A lysine on one helix of the YcfA-like protein is the most distinctive residue of this site, because both chains of the antibody Fv reach it: the heavy chain (HC) pairs with its charge while the light chain (LC) rests against it.

Target sequence: MSSKLPVVSGLEVIKALAKAGFYRVSQRGSHVKMRHPGGRIAIIPLHDELAPGTLRSILKQAGLSVEELTALLGQTPRKKQ

Starting Fv: VH: QVQLQESGPGLVKPSETLSLTCTVSGFSVSSYNWHWVRQAPGKGLEWLGVIYLSGLKFYNTPFTSRLTISVDTSKNQFSLKLSSVTAADTAVYYCARDKKDYFDHWGQGTLVTVSS VL: EIVLTQSPDFQSVTPKEKVTITCRASQSVWEDLHWYQQKPDQSPKLLIKHASTLQSGIPSRFSGSGSGTDFTLTINSLEAEDAATYYCQQSFGSPFTFGQGTKLEIK

Structure prediction before any mutation:
Amino acid sequence: MSSKLPVVSGLEVIKALAKAGFYRVSQRGSHVKMRHPGGRIAIIPLHDELAPGTLRSILKQAGLSVEELTALLGQTPRKKQ
Amino acid sequence: QVQLQESGPGLVKPSETLSLTCTVSGFSVSSYNWHWVRQAPGKGLEWLGVIYLSGLKFYNTPFTSRLTISVDTSKNQFSLKLSSVTAADTAVYYCARDKKDYFDHWGQGTLVTVSS
Amino acid sequence: EIVLTQSPDFQSVTPKEKVTITCRASQSVWEDLHWYQQKPDQSPKLLIKHASTLQSGIPSRFSGSGSGTDFTLTINSLEAEDAATYYCQQSFGSPFTFGQGTKLEIK
Repeated sequence: MSSKLPVVSGLEVIKALAKAGFYRVSQRGSHVKMRHPGGRIAIIPLHDELAPGTLRSILKQAGLSVEELTALLGQTPRKKQ
Repeated sequence: QVQLQESGPGLVKPSETLSLTCTVSGFSVSSYNWHWVRQAPGKGLEWLGVIYLSGLKFYNTPFTSRLTISVDTSKNQFSLKLSSVTAADTAVYYCARDKKDYFDHWGQGTLVTVSS
Repeated sequence: EIVLTQSPDFQSVTPKEKVTITCRASQSVWEDLHWYQQKPDQSPKLLIKHASTLQSGIPSRFSGSGSGTDFTLTINSLEAEDAATYYCQQSFGSPFTFGQGTKLEIK
């Protein structure tokens, strides 16, 4: 069974990356740039739901596995029903 | 009900390793993320680090070379080792459960004194 | 790292008065800010989570507000048992950090 990507928003990913030590450096339109002190850079679109390909690209940029992202996501704010 | 209990030696000599265990009751240690927090006498709270469900760990910057947090699922425990201690490491040490990025359960704390 | 600065450091207060404690973050933590109460010789106790949500079992005289960088803990009618030290804590980014604390004493 291949790794299963969570369904997440851009804001949820920004928070997960911040827990992993990334910090926000700038925003251009709906895209937030985050940097890690180790030199990695990730660009996160502020969409309510990230496409799977976009999320995989962000994970590659950040150097995180799906398992690590899932652990960092923890308890995310629920959307209004 | 969830209980967290710190245990370990109350007195540690300078340059040695401080070693503490948090025993978790009421929940599996594998179901949450776990933190260590300390408080020097008369001072504020200082976050030490976290271990996530995945085994991912983050340590506060001053401790990155001296601190190890680990989990023993067979004993339902997680632990802290802090090497090369000095008098500045004298504090009450707390273990804490991370539910939704807040600490909803804390151990009662254990004082560790570093003294020659 | 995200620095949390509380104000005041110390306040001597009269019962039944309204008390306001502030916490200012060095950068936006959005709503990932939590408040704890610590009485002498006790573990911290969670009061407010995610800026404004009251923890179960906490008296309604406690409330929290704010987002981004500026946060407030309010005790609407102080009671004697509220004498304690209060801490804010952010969970937006690693390392997690606490404010320096605000000690409340009863006059």

Every structure here is a prediction, and every change in binding is a model's assessment of that structure, with nothing measured. Numbering runs sequentially along each chain and follows no antibody scheme.

The lysine is target K19. In the starting design it forms a salt bridge with HC D101, while target K15, a helical turn away, pairs with LC D32. Nearby, LC W30, F92 and S94 lie along the stretch from target L11 to K19. HC Y52, S54, L56 and F58, all in CDR-H2, cover a second helical stretch at target E67, E68, A71 and L72, with HC F58 also reaching target A20.

## Variant 1: LC G93L

LC G93L, in CDR-L3, ranks lower than the starting design. The glycine only grazes target A18 and K19, and with leucine the model finds no reliable bound arrangement. Leucine adds bulk and restricts the backbone, but the contacts do not show why it fares worse in this setting.

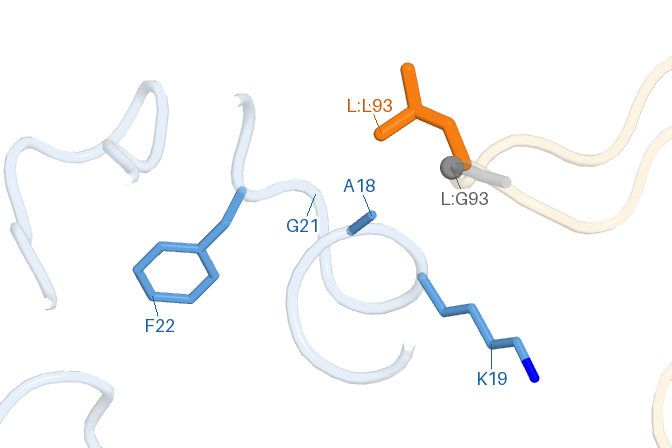
LC G93L is shown near target A18, K19, G21 and F22, with the old side chain gray, the new one orange and target residues blue. Only one of the repeated predictions is pictured each time, with dashes for its possible hydrogen bonds; the description keeps to bonds found in a majority of the models.

## Variant 2: HC K100G

The CDR-H3 substitution HC K100G is predicted to diminish binding. The lysine has no persistent contact with the target, yet the glycine variant cannot be placed with confidence. The effect may be indirect, since glycine could loosen the loop that presents HC D101 to target K19.

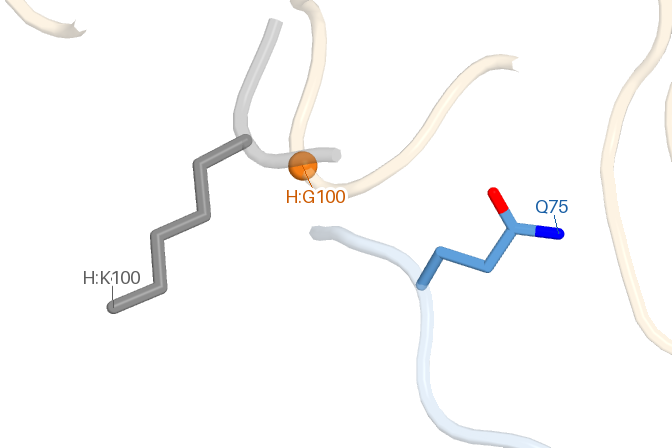
HC K100G is shown with target Q75.

## Variant 3: HC S54H/L56R

With HC S54H/L56R in CDR-H2, the Fv is predicted to bind more weakly. The serine sits against target E67 and E68, and the leucine against target E68 and L72. Histidine and arginine might seem suited to these glutamates, but no dependable complex emerges. Crowding or loss of nonpolar contact could be responsible, and neither substitution can be blamed alone.

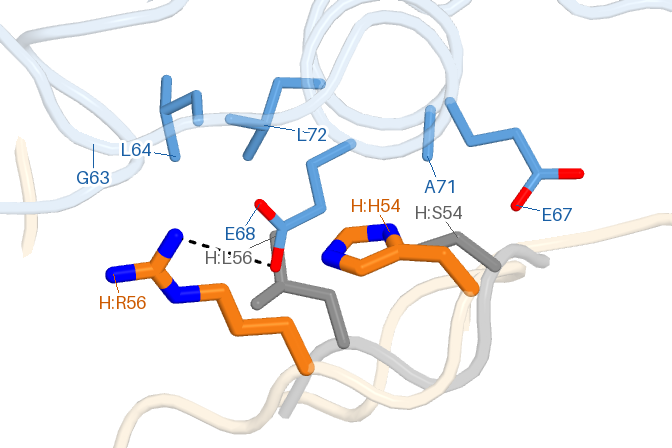
HC S54H/L56R appears beside target E67, E68, A71 and L72.

## Variant 4: LC F92L

LC F92L, in CDR-L3, ranks lower. The phenylalanine lies against target K15 and A18, whereas the leucine's position is uncertain. A broad ring probably covers the lysine's hydrocarbon stem and the alanine's methyl group better than a smaller, branched side chain does.

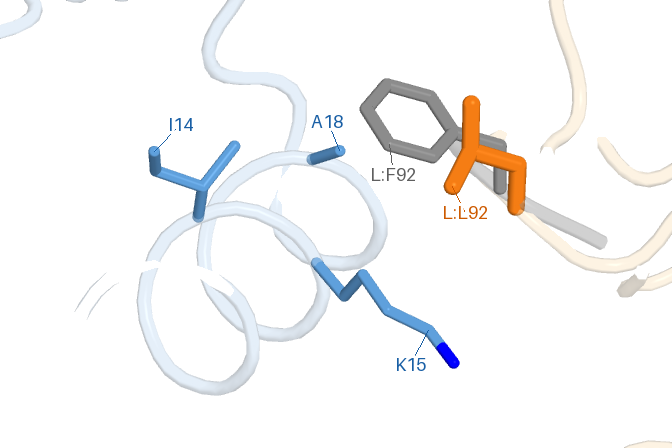
LC F92L is drawn with target I14, K15 and A18.

## Variant 5: HC Y52M

The HC Y52M variant is predicted to bind worse. In CDR-H2, the tyrosine rests on target A71 and L72, and its replacement leaves the binding mode unresolved. Methionine is suitably nonpolar for this patch, so the result suggests a need for something more specific, such as tyrosine's shape or hydroxyl group.

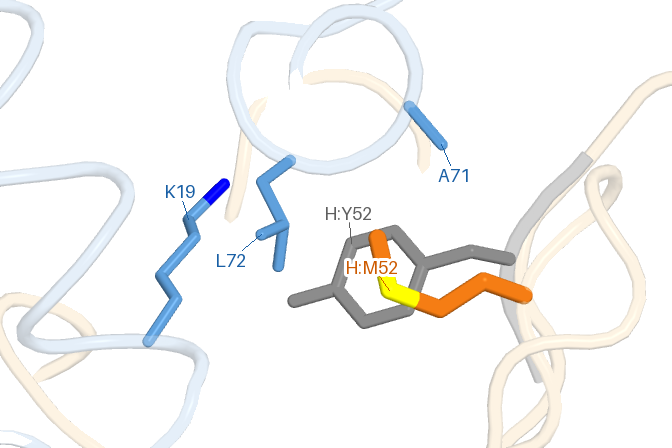
HC Y52M is shown near target K19, A71 and L72.

## Variant 6: LC S94Q

LC S94Q, in CDR-L3, is predicted to diminish binding. The serine touches target K19, and its backbone forms a hydrogen bond with the backbone of target A18. Glutamine could make that bond in principle, but the variant has no trustworthy placement. Where backbones approach so closely, a long side chain may lack room.

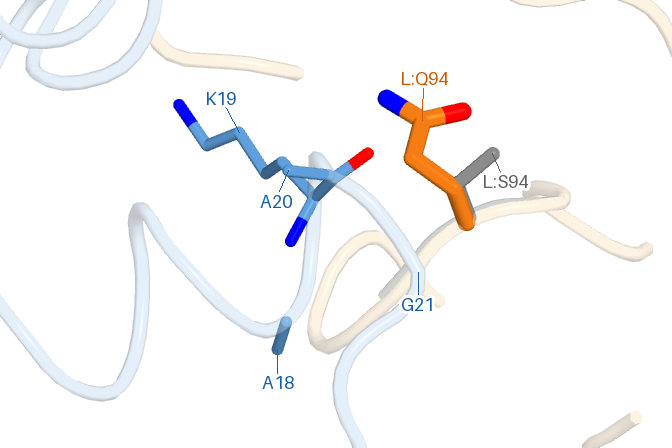
LC S94Q, laid onto the earlier design's pose, is shown with target A18, K19, A20 and G21.

## Variant 7: LC S94W

LC S94W ranks lower than the starting design. The model cannot settle on a complex, so serine's contacts with target A18 and K19 are no longer assured. As with glutamine, excess size is a plausible cause.

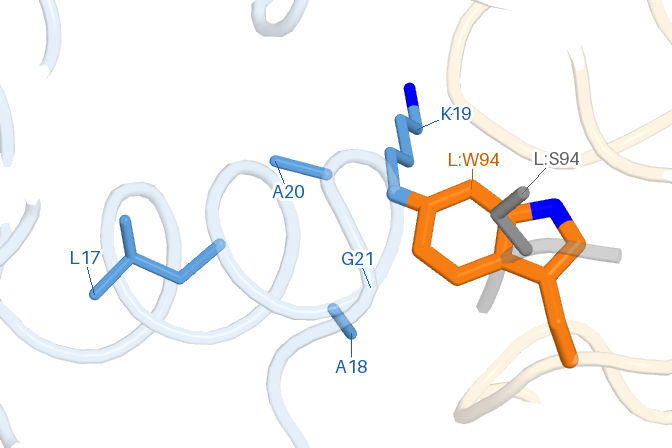
LC S94W appears alongside target L17 through G21.

## Variant 8: HC Y52R/LC F96H

Combining HC Y52R/LC F96H gives an Fv predicted to bind more weakly. The tyrosine covers target A71 and L72, while the CDR-L3 phenylalanine only brushes target K19. Neither replacement can be located reliably. Arginine may suit a nonpolar patch near a lysine poorly, although its effect cannot be separated from the histidine's. The starting design remains the running best.

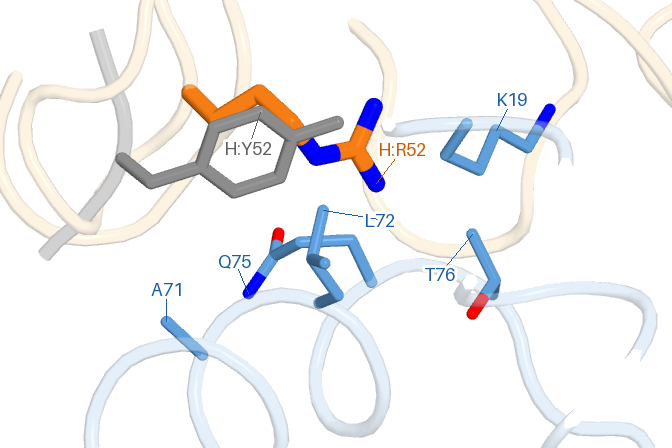
HC Y52R is drawn with target K19, A71, L72, Q75 and T76.

## Variant 9: LC G93W

LC G93W is predicted to bind far more tightly and becomes the running best. Where glycine scarcely reaches the target, tryptophan packs against target A18, and HC Y52 gains contact with target K19. The indole probably covers surface that glycine leaves exposed, and may help seat the whole Fv. Bulk alone is an insufficient explanation, because leucine ranks lower in the same background.

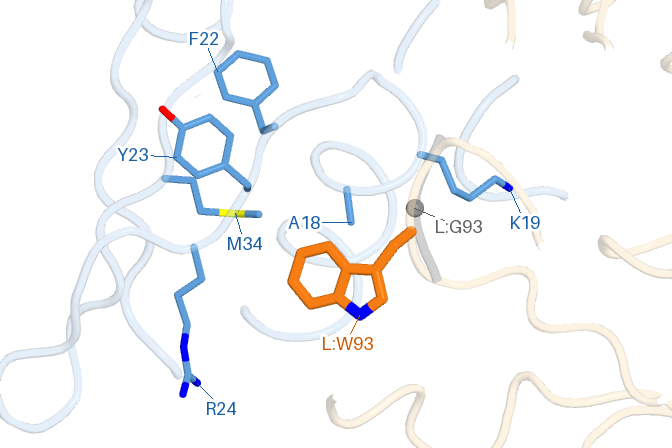
LC G93W is shown among target A18, K19, F22, Y23, R24 and M34.

## Variant 10: LC D32G

LC D32G, in CDR-L1, ranks far lower than the running best, which now carries LC W93. The aspartate both touches target K15 and forms a salt bridge with it. Glycine has no side chain for either role, and the modelled complex becomes uncertain. Losing a charge partner for the lysine is the likely cost.

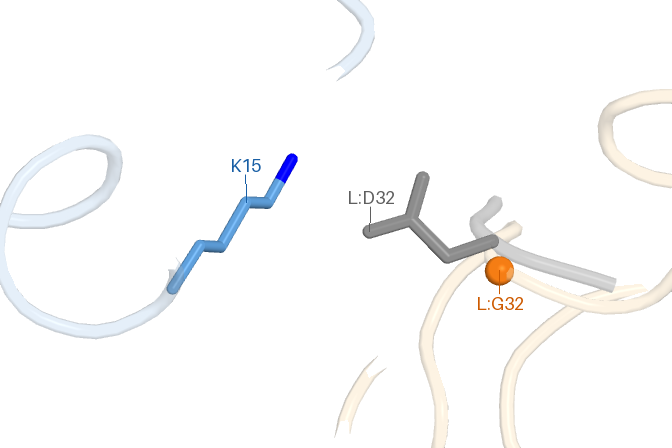
LC D32G is shown opposite target K15.

## Variant 11: HC Y52F

With HC Y52F, the Fv is predicted to bind far worse. The tyrosine now contacts target K19 as well as A71 and L72, but the phenylalanine variant yields no convincing arrangement. Only the hydroxyl group is removed, which points to a polar role for it, though the contacts identify no specific hydrogen bond.

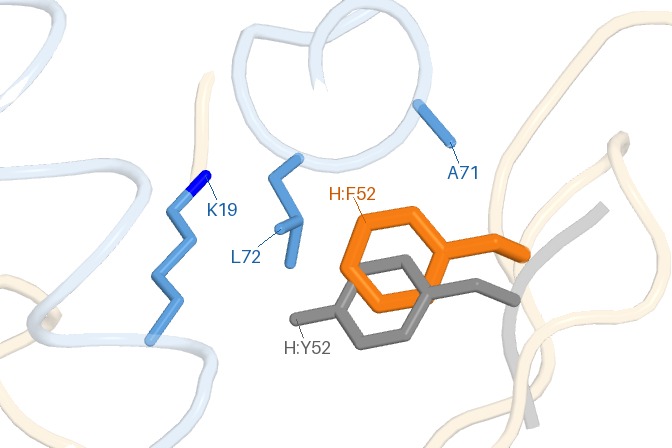
HC Y52F appears with target K19, A71 and L72.

## Variant 12: LC S94Q

LC S94Q, this time next to LC W93, is predicted to diminish binding greatly. In the running best, the serine retains its backbone hydrogen bond to target A18 and its contact with target K19. Glutamine again leaves the placement in doubt, suggesting that the preference for serine holds with either neighbour.

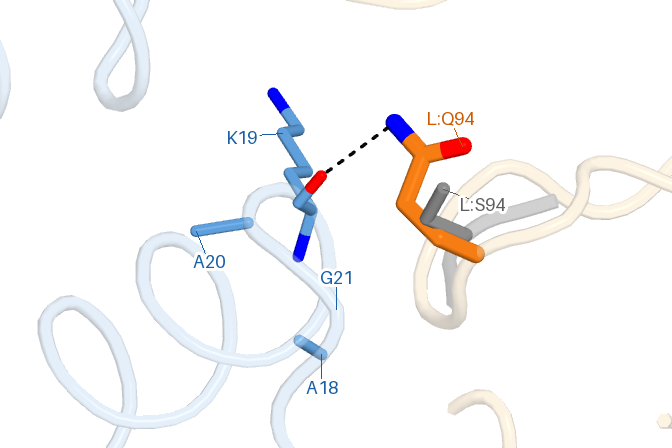
LC S94Q is drawn beside target A18, K19, A20 and G21.

## Variant 13: HC D101N

HC D101N, in CDR-H3, ranks lower. In the running best, the aspartate forms salt bridges with target K15 and K19. Asparagine still leans on target K19 but loses the ionic pairing. Elsewhere, HC Y52 loses contact with target K19 and HC L53 meets target A71. Since the amide is about the size of the carboxylate, charge is probably what matters here.

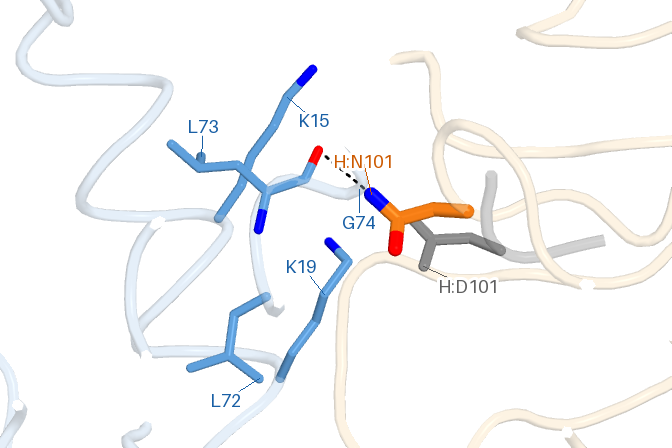
HC D101N is shown with target K15, K19, L72, L73 and G74.

## Variant 14: HC L53T

The CDR-H2 substitution HC L53T is predicted to boost binding, and it joins LC G93W in the running best. Leucine makes no lasting target contact, and threonine only skims target A71. So faint a contact does not explain the gain, although a smaller, more polar residue may suit the rim of the interface.

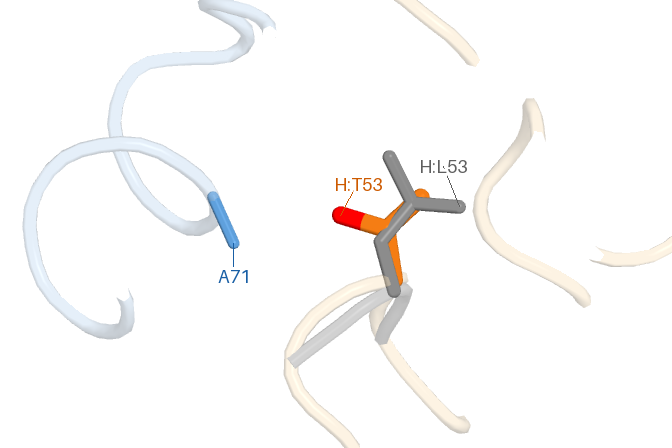
HC L53T appears near target A71.

## Variant 15: HC Y52I/LC S94A

The HC Y52I/LC S94A variant is predicted to bind far more weakly. It replaces the tyrosine that spans target K19, A71 and L72 and the serine beside target A18 and K19, and no well-defined complex results. Other variants make the loss of tyrosine a reasonable suspect, but this pair cannot show whether the alanine alone would be tolerated.

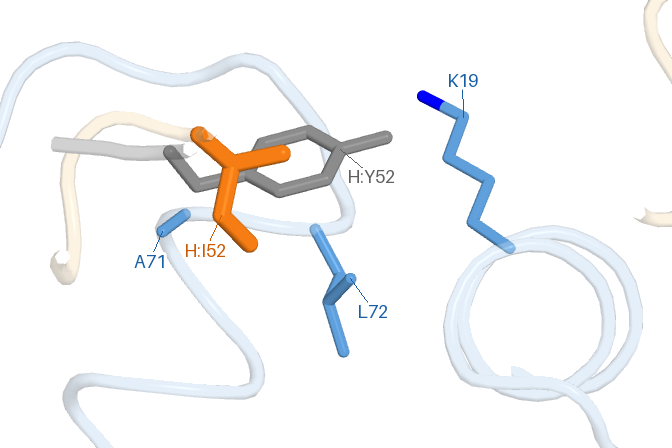
HC Y52I is drawn with target K19, A71 and L72.

## Variant 16: LC W30Y/W93L

LC W30Y/W93L ranks higher and becomes the running best. In CDR-L1, tyrosine keeps the contact that tryptophan makes with target L11 and also reaches target K15. In CDR-L3, leucine stays against target A18 but gives up the contact that LC W93 has with target Y23. LC F92 gains a backbone hydrogen bond to the backbone of target K19 and loses contact with target I14. HC Y52 no longer touches target K19, and HC D101 loses its salt bridge to target K15.

These exchanges suggest that the light chain settles differently along the helix, though neither substitution can be credited alone. Leucine at LC 93 ranks lower than glycine in the starting design, so its value may depend on LC Y30, HC T53 or both.

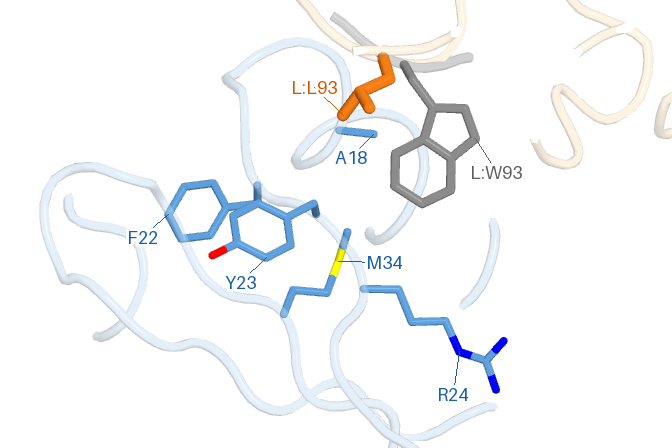
LC W93L is shown among target A18, F22, Y23, R24 and M34.

## The final design

The overall best carries HC L53T and LC W30Y/G93L. It ranks far higher than the starting design, and its interface is predicted with confidence.

Final Fv: VH: QVQLQESGPGLVKPSETLSLTCTVSGFSVSSYNWHWVRQAPGKGLEWLGVIYTSGLKFYNTPFTSRLTISVDTSKNQFSLKLSSVTAADTAVYYCARDKKDYFDHWGQGTLVTVSS VL: EIVLTQSPDFQSVTPKEKVTITCRASQSVYEDLHWYQQKPDQSPKLLIKHASTLQSGIPSRFSGSGSGTDFTLTINSLEAEDAATYYCQQSFLSPFTFGQGTKLEIK

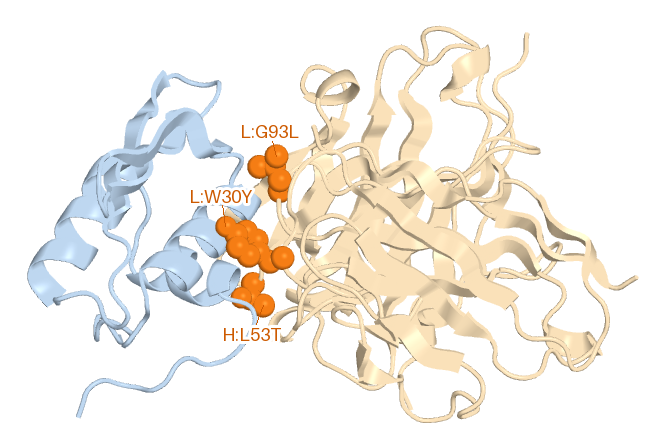
The whole final complex shows the target in pale blue and the binder in pale orange, with side chains that differ from the start as orange spheres.

## What this target wants from a binder

The predictions favor acidic partners for the target's lysines, with LC D32 facing target K15 and HC D101 facing target K19. Along the same helix they favor aromatic side chains at LC 30 and LC 92, covering target L11, K15 and A18, and serine at LC 94, where the backbones meet. A hydrophobic residue at LC 93 can cover target A18, but the choice depends on context: tryptophan helps on its own, whereas leucine appears in a higher-ranked design only alongside other substitutions.

Over target A71 and L72, the predictions favor tyrosine at HC 52 above every replacement tried, even phenylalanine. HC S54, L56 and F58 complete this side of the interface with small or nonpolar side chains, and threonine is preferred to leucine at HC 53. The changes to avoid, as modelled, are neutralizing either aspartate, replacing HC Y52 or the ring of LC F92, enlarging LC S94, putting glycine at HC 100, and introducing histidine and arginine together at HC 54 and HC 56.